Fitting a helical minibinder to a DUF309 protein

How does a small protein hold on to a surface that mixes charged side chains with aromatic and aliphatic ones? Water competes for every polar group, so a binder must repay whatever hydration it strips away. That is the problem posed by our target, a DUF309 domain-containing protein from a Calditrichota bacterium.

Here is the target: MGDRYRWSGFMDQREYWHRGLEHLRSGRFFDAHEEWEIPWRKMQGDRRSFWQAMIQWSVGAYHYQNGNLTGCRNLWTKALRRCEEILHRRGSASLSVVEQLREHLRDRLAEVERGENPLPAVLAFARNEVTGEWFDGLIGGL

And here is our starting binder, 78 residues long: MSIQDRMDSLEHEEDKFNLFLFQIKMYLARQRAARGITGEEGEARAAEQDALLEKARRAVSRKIEAGQEVLRQIEAMQ

Predicted starting complex, target first:
């Protein structure tokens, strides 16, 4: 029973995903990126690129949290471009999680440009929109 | 891995290097504000600096490795 449900590649990715998400939801943005970096190193293609956008999202929030607005803007701009490139290559209709992160990043960058604090909305998005079904979209869509 | 995956790795290690460089900058700013701190607190601050420098050194090493992998793939395509 247990062995056929625990092939290392899939189960490891889900575990690191959830650990990173818990850190993110608690505002521990540096810790979140460290958890997500582990499975990312073993990925390829568009899945790898999207996980990198998520890492850049978390590290950008870390920079903002510590007063580095330039670092925040740079990382979130890179993450936004990654999402846009994936959607361009694959079409947007089948990649709702990529579209959701793209829109989130666009809105957060606009807030930073206006001198507004984007972190409350980062936390709200992580808690309310990034769900277990989101991870299923990551695996199934990419 | 594709050449794009390897170029993405190079970007990631550059992002990591810049992250640790920012942490070192914050540390140095705190050290200037705490000028003259000695004893146990001074030793703890020195240990923190050493840890940050080691992380930065590792990030540079990984960036070099990622660049070498991109170069190897380019050479194999020729």
């Amino acid at each position: 029973m247990g062995d056929r449900y625990r092939w290392s590649g899939f189960m490891d990715q889900r575990e690191y995903w959830h650990r990173g998400l818990e850190h993110l939801r608690s505002g521990r943005f540096f810790d979140a990126h460290e958890e997500w970096e582990i499975p990312w190193r073993k990925m390829q293609g568009d899945r790898r690129s999207f996980w990198q956008a998520m890492i850049q999202w978390s590290v950008g929030a870390y920079h903002y949290q510590n007063g580095n607005l330039t670092g925040c803007r740079n990382l979130w701009t890179k993450a936004l471009r990654r999402c846009e490139e994936i959607l361009h290559r694959r079409g947007s209709a089948s990649l709702s999680v990529v579209e959701q992160l793209r829109e989130h990043l666009r809105d957060r960058l606009a807030e930073v440009e206006r001198g507004e604090n984007p972190l409350p909305a980062v936390l709200a998005f992580a808690r309310n929109e990034v769900t277990g079904e989101w991870f299923d979209g990551l695996i199934g869509g990419l | 891995m594709s050449i794009q995956d390897r170029m993405d790795s190079l970007e990631h290690e550059e992002d990591k290097f810049n992250l640790f460089l920012f942490q070192i900058k914050m540390y140095l700013a705190r050290q200037r504000a705490a000028r003259g701190i000695t004893g146990e607190e001074g030793e703890a601050r020195a240990a923190e600096q050493d840890a940050l420098l080691e992380k930065a050194r590792r990030a540079v090493s990984r960036k070099i490795e990622a660049g070498q992998e991109v170069l190897r793939q380019i050479e194999a395509m020729q």

Every structure and binding effect here is computed, and none is measured at the bench. The binder lays its first helix along the site. Mutations are always in the binder, and each variant is compared with the parent sequence, the best design up to that point.

We begin with L19→A/F22→H. L19 rests against the target's F30, V59 and Y62, and F22 against its H63, N66 and N68. Adding these mutations should make little difference to predicted binding, so we leave them behind. Alanine only grazes the target, while histidine hydrogen-bonds to the backbone of target N66, perhaps offsetting the lost packing.

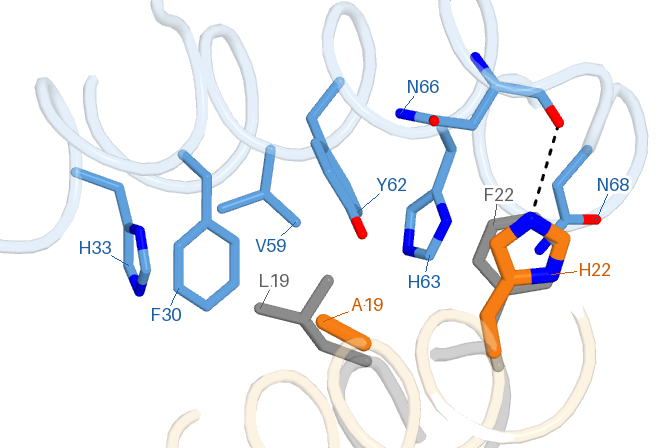
L19→A/F22→H near target F30, Y62 and N66, with old side chains gray, new ones orange and target residues blue. The close-ups each come from a single predicted structure, whose polar contacts are dashed; the text counts only contacts that most of the models share.

Next is K16→L/F22→Y. K16 hydrogen-bonds to target H33 and forms a salt bridge with E37, and F22 sits as before. Incorporating the pair is predicted to leave affinity about the same, and the parent sequence stands. Leucine lies against target H33 and tyrosine against N68. An exposed salt bridge may be worth little more than the packing that replaces it.

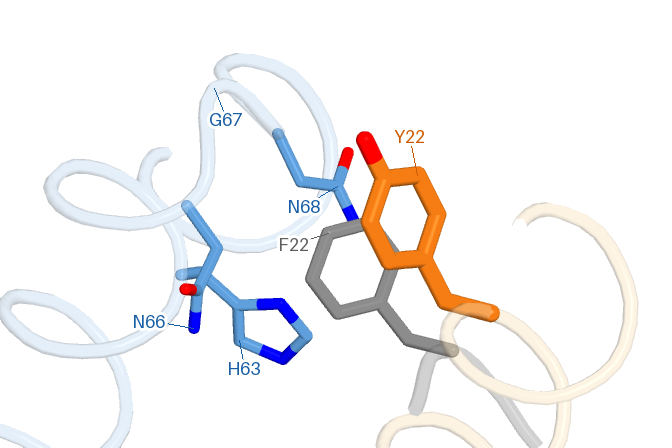
F22→Y beside target H63, N66 and N68.

Now take D5→Q/M26→N. D5 touches target Q44 and makes hydrogen bonds involving backbone atoms with G45 and R48, while M26 leans on target N66. One would expect this variant to bind about as tightly as the parent sequence, which we keep. Glutamine preserves aspartate's contacts, and asparagine finds no lasting partner, suggesting that the methionine contact is modest.

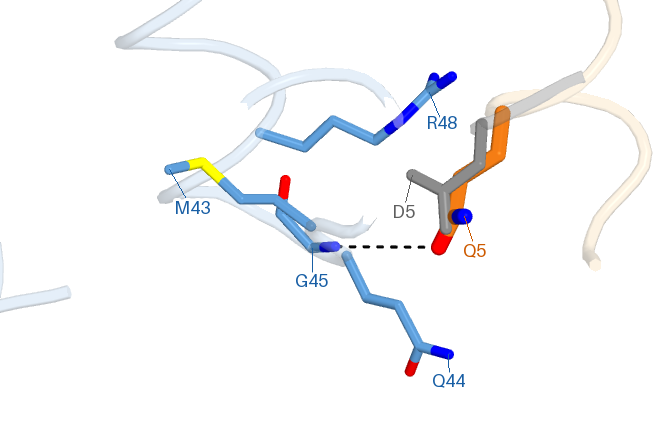
D5→Q beside target Q44, G45 and R48.

D5→E changes that same aspartate alone. The affinity prediction comes back essentially flat, so aspartate stays. Glutamate makes the same contacts, and its extra length apparently adds little.

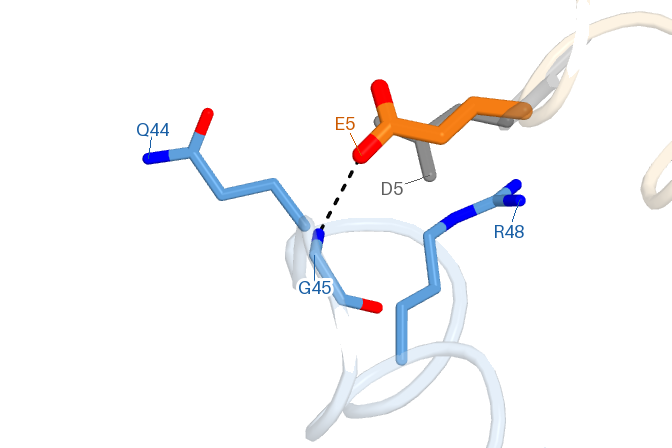
D5→E beside target Q44, G45 and R48.

D5→S/H12→I also replaces a histidine that hydrogen-bonds to target E37 and lies against W40. The model suggests that this leaves affinity higher than before, and it becomes the parent sequence. Serine bonds to target R48 but gives up Q44 and G45, while isoleucine meets target W40 and Q52. Binder E13 loses both a repulsion from target E37 and a salt bridge to R41. Nonpolar packing or reduced repulsion could help, but we cannot credit either mutation alone.

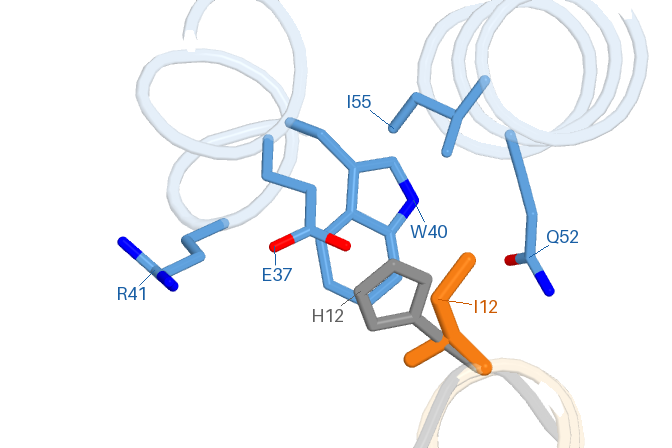
H12→I among target E37, W40, R41 and Q52.

S5→E then replaces the serine bonded to target R48. For the binder carrying it, predicted association is favored over the parent sequence, and we carry it forward. Glutamate lies along target Q44 and R48 and recovers the bond to the G45 backbone, while binder E11 gains a bond to target Q52. The likely advantage is reaching the target's loop, which aspartate and glutamine also manage.

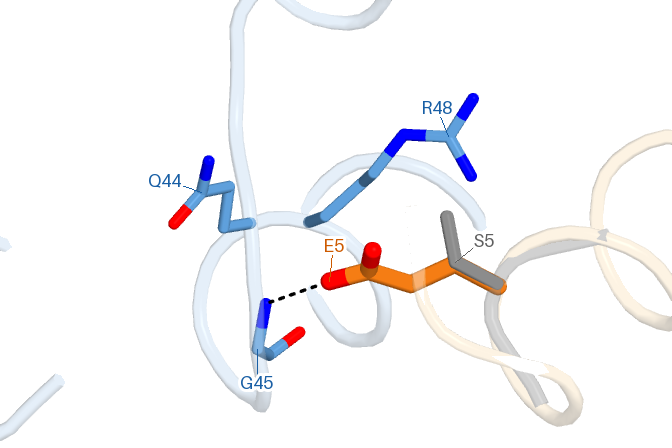
S5→E beside target Q44, G45 and R48.

Consider D8→S, at an aspartate that forms a salt bridge with target R82 and a backbone hydrogen bond with Q52. Adding it should make binding much weaker in the model, so it is dropped. Serine still hydrogen-bonds to both, but a neutral hydroxyl probably cannot replace a carboxylate beside this arginine. Binder E5 also loses its backbone bond with target R48.

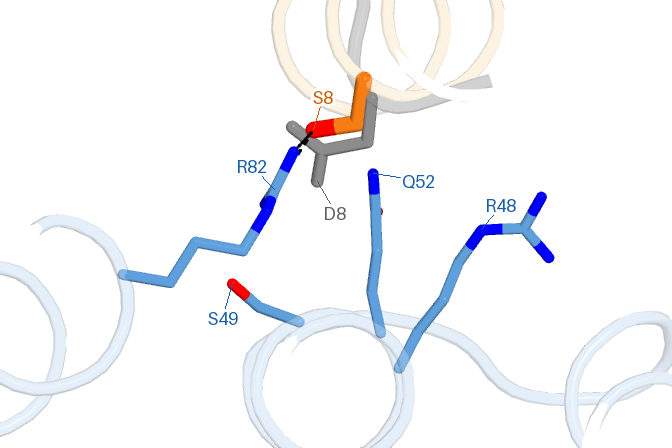
D8→S near target R48, Q52 and R82.

I12→H/G67→A replaces the isoleucine against target W40 and Q52, plus a second-helix glycine off the interface. Incorporating these is predicted to reduce affinity sharply, and we keep neither. Histidine regains its bond to target E37, but binder E13 again approaches that like charge, and binder K16 stops resting on it. Those shifts may contribute, as may the alanine.

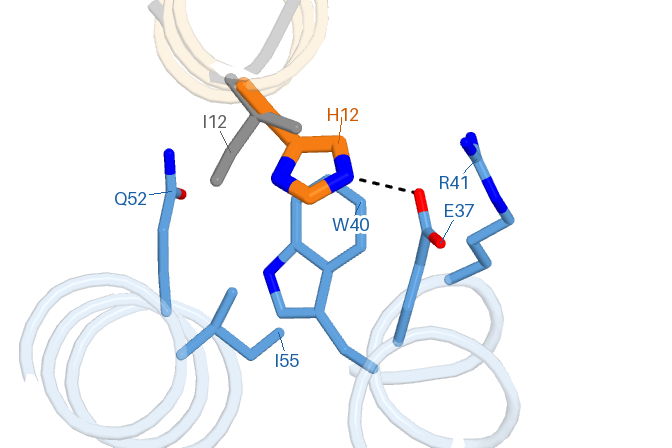
I12→H among target E37, W40, R41 and Q52.

V60→Y/I74→L alters second-helix residues with no lasting target contact. One would expect this variant to bind about as tightly as the parent sequence, which stays. The new side chains do not engage the target either, presumably explaining the indifference.

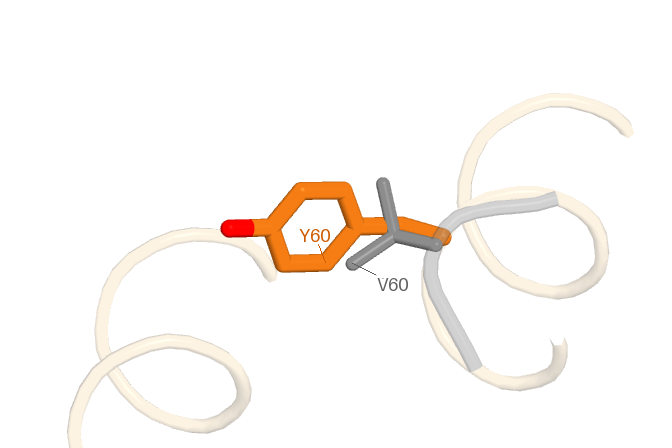
V60→Y, with no target residue near enough to draw.

In I12→H/I24→V, the isoleucine on target W40 and Q52 changes along with a first-helix residue outside the interface. Predicted affinity comes back far down, and the variant is set aside. Histidine again bonds to target E37, while binder K16 loses its packing there and binder E11 its bond to target Q52. Disturbed neighbors might be responsible, though valine could also affect the fold.

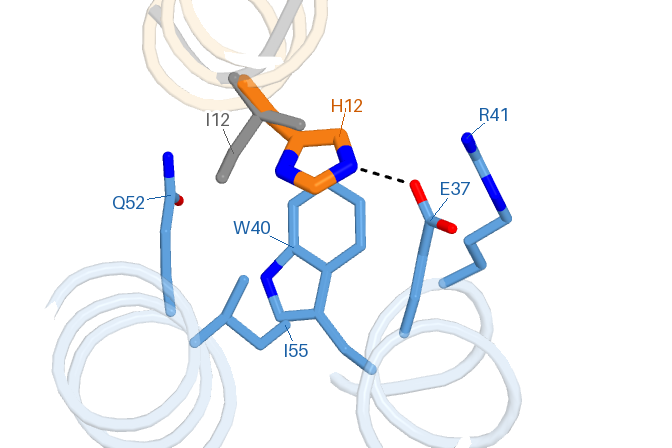
I12→H near target E37, W40, R41 and I55.

Now I74→L comes alone, away from the site. The model suggests that it leaves affinity about where it was, so we retain isoleucine. Leucine is chemically similar and likewise finds no target partner.

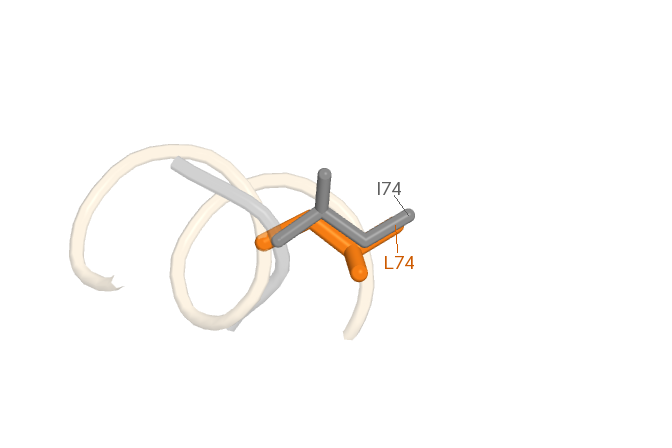
I74→L, with no target residue in drawing range.

Q68→R puts a charge at another second-helix position outside the interface. For this binder, computed association is on par with the parent sequence, which stands. The arginine makes no stable target contact, so its charge probably goes unused.

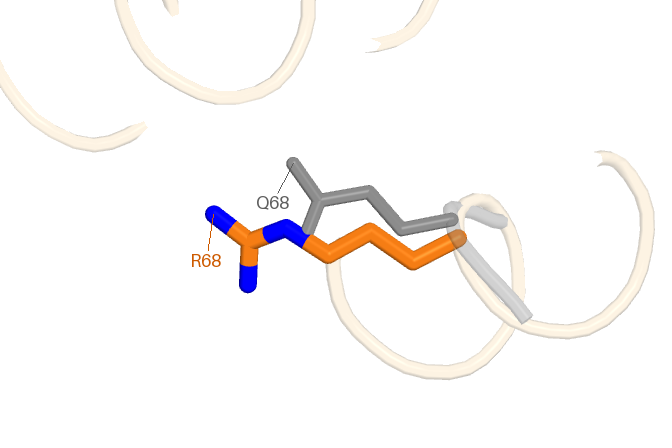
Q68→R, with no target residue close enough to show.

I12→H/R35→A changes the isoleucine against target W40 and Q52, together with a first-helix arginine that has no regular target partner. Adding these should make predicted binding tighter, and this becomes the parent sequence. Histidine contacts target E37 and W40 as before, but this time binder K16 keeps its packing on E37 while bonding to target H33. Alanine stays off the target. Since the other histidine variants fare badly, removing the arginine may help indirectly, though the contacts do not show how.

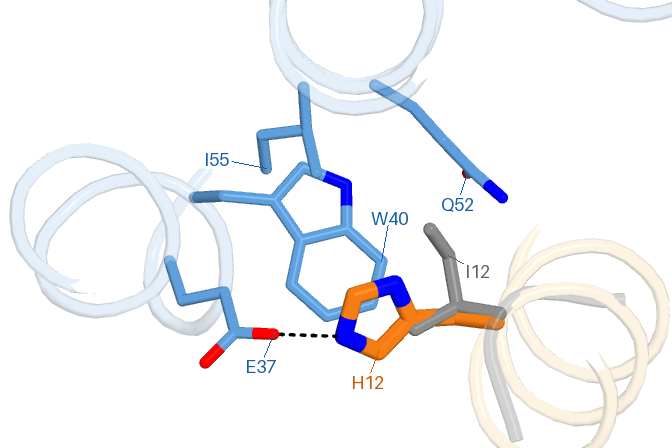
I12→H among target E37, W40, Q52 and I55.

E5→D/A56→V shortens the glutamate at target Q44, G45 and R48 and enlarges a noncontacting alanine in the second helix. The affinity prediction is roughly level, so neither is adopted. Aspartate loses packing against target R48 but keeps the loop contacts, which may be enough.

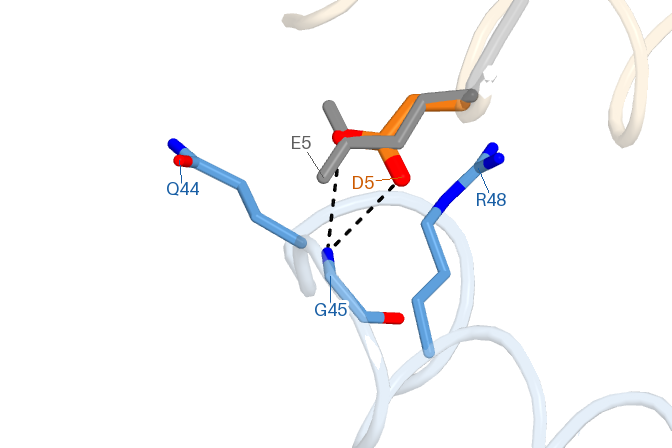
E5→D beside target Q44, G45 and R48.

D8→A/E11→W replaces the acids paired with target R82, of which E11 also bonds to target Q56 and touches K78. Incorporating these is expected to cut affinity greatly, and the acids stay. Alanine keeps only the backbone bond with target Q52, tryptophan finds no settled contact, and binder D15 loses its bond to target Q56. Leaving the arginine unpaired is a likely cause, though we cannot divide the blame.

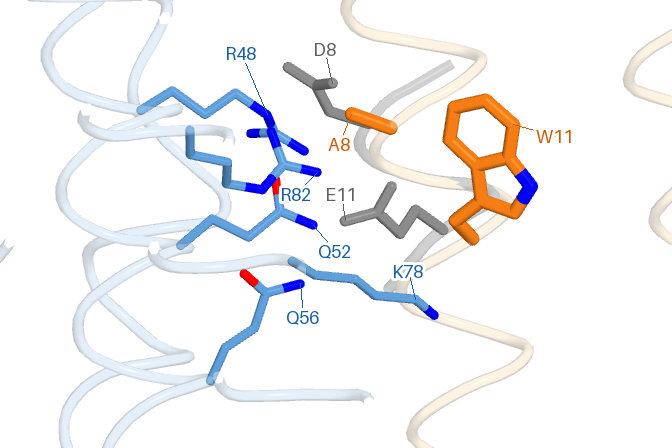
D8→A/E11→W near target Q52, Q56, K78 and R82.

Then comes D15→H/F22→H. D15 pairs with target K78, bonds to Q56 and touches L75, while F22 lies against target Y62, H63, N66 and N68. One would expect this variant to bind far more weakly than the parent sequence, so we discard it. Binder H15 merely brushes the surface, and H22 keeps target N66 and N68. Because H22 is tolerated in our first variant, suspicion falls on losing the aspartate, although that change is not isolated.

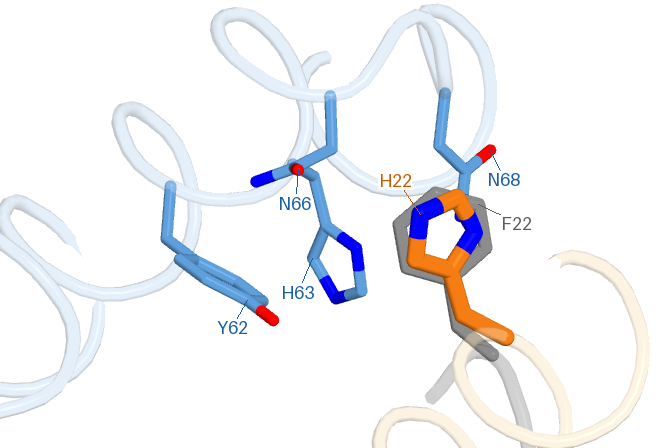
F22→H beside target Y62, H63, N66 and N68.

In Q23→M/Q31→R, Q23 touches target F30 and hydrogen-bonds to Y62, while Q31 lies farther along the helix, off the interface. The model suggests that affinity stays about where it was, and the parent sequence remains. Methionine keeps the contact with target F30 without the hydrogen bond, so packing may suffice here.

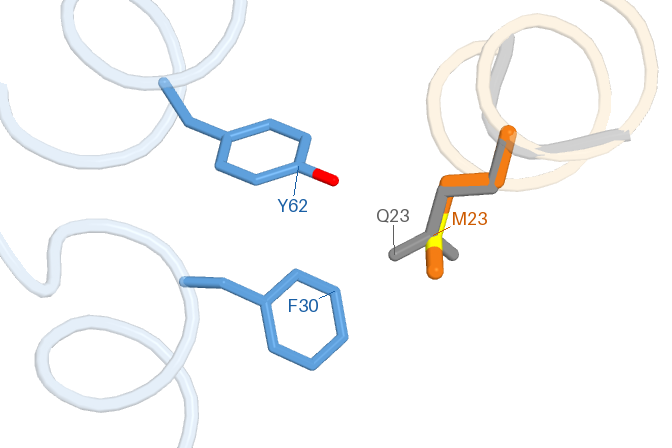
Q23→M beside target F30 and Y62.

The best design overall is the one produced by I12→H/R35→A: MSIQERMDSLEHEEDKFNLFLFQIKMYLARQRAAAGITGEEGEARAAEQDALLEKARRAVSRKIEAGQEVLRQIEAMQ

It differs from the start only by D5→E/R35→A, yet it is predicted to bind far better, with a confidently modelled interface. Since D5→E alone changes little, we might infer a role for R35→A, but that mutation is never tried by itself, and the contacts do not explain so large a gain.

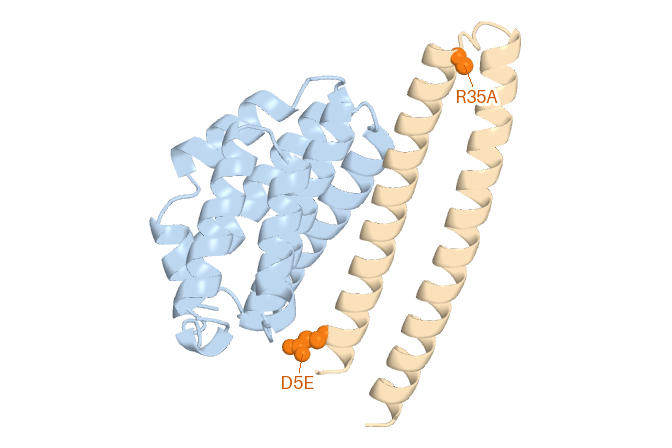
The final complex, with the target pale blue, the binder pale orange and side chains that differ from the start as orange spheres.

So what does this target want? The predictions favor a helix presenting acids at binder positions 8, 11 and 15 to the target's R82 and K78, with the most direct evidence at position 8. At position 5, they favor a polar side chain that reaches the target's loop at Q44 and G45, with glutamate preferred to serine. Position 12 sits against target W40 and takes histidine or isoleucine, depending on the accompanying mutations.

Binder positions 16, 19, 22, 23 and 26 extend the interface, largely through packing, and appear more forgiving. Away from the site, the favored design has alanine at 35, while the second-helix changes bring no evident gain. Above all, the predictions argue against trading the central acids for neutral side chains, whether small or bulky.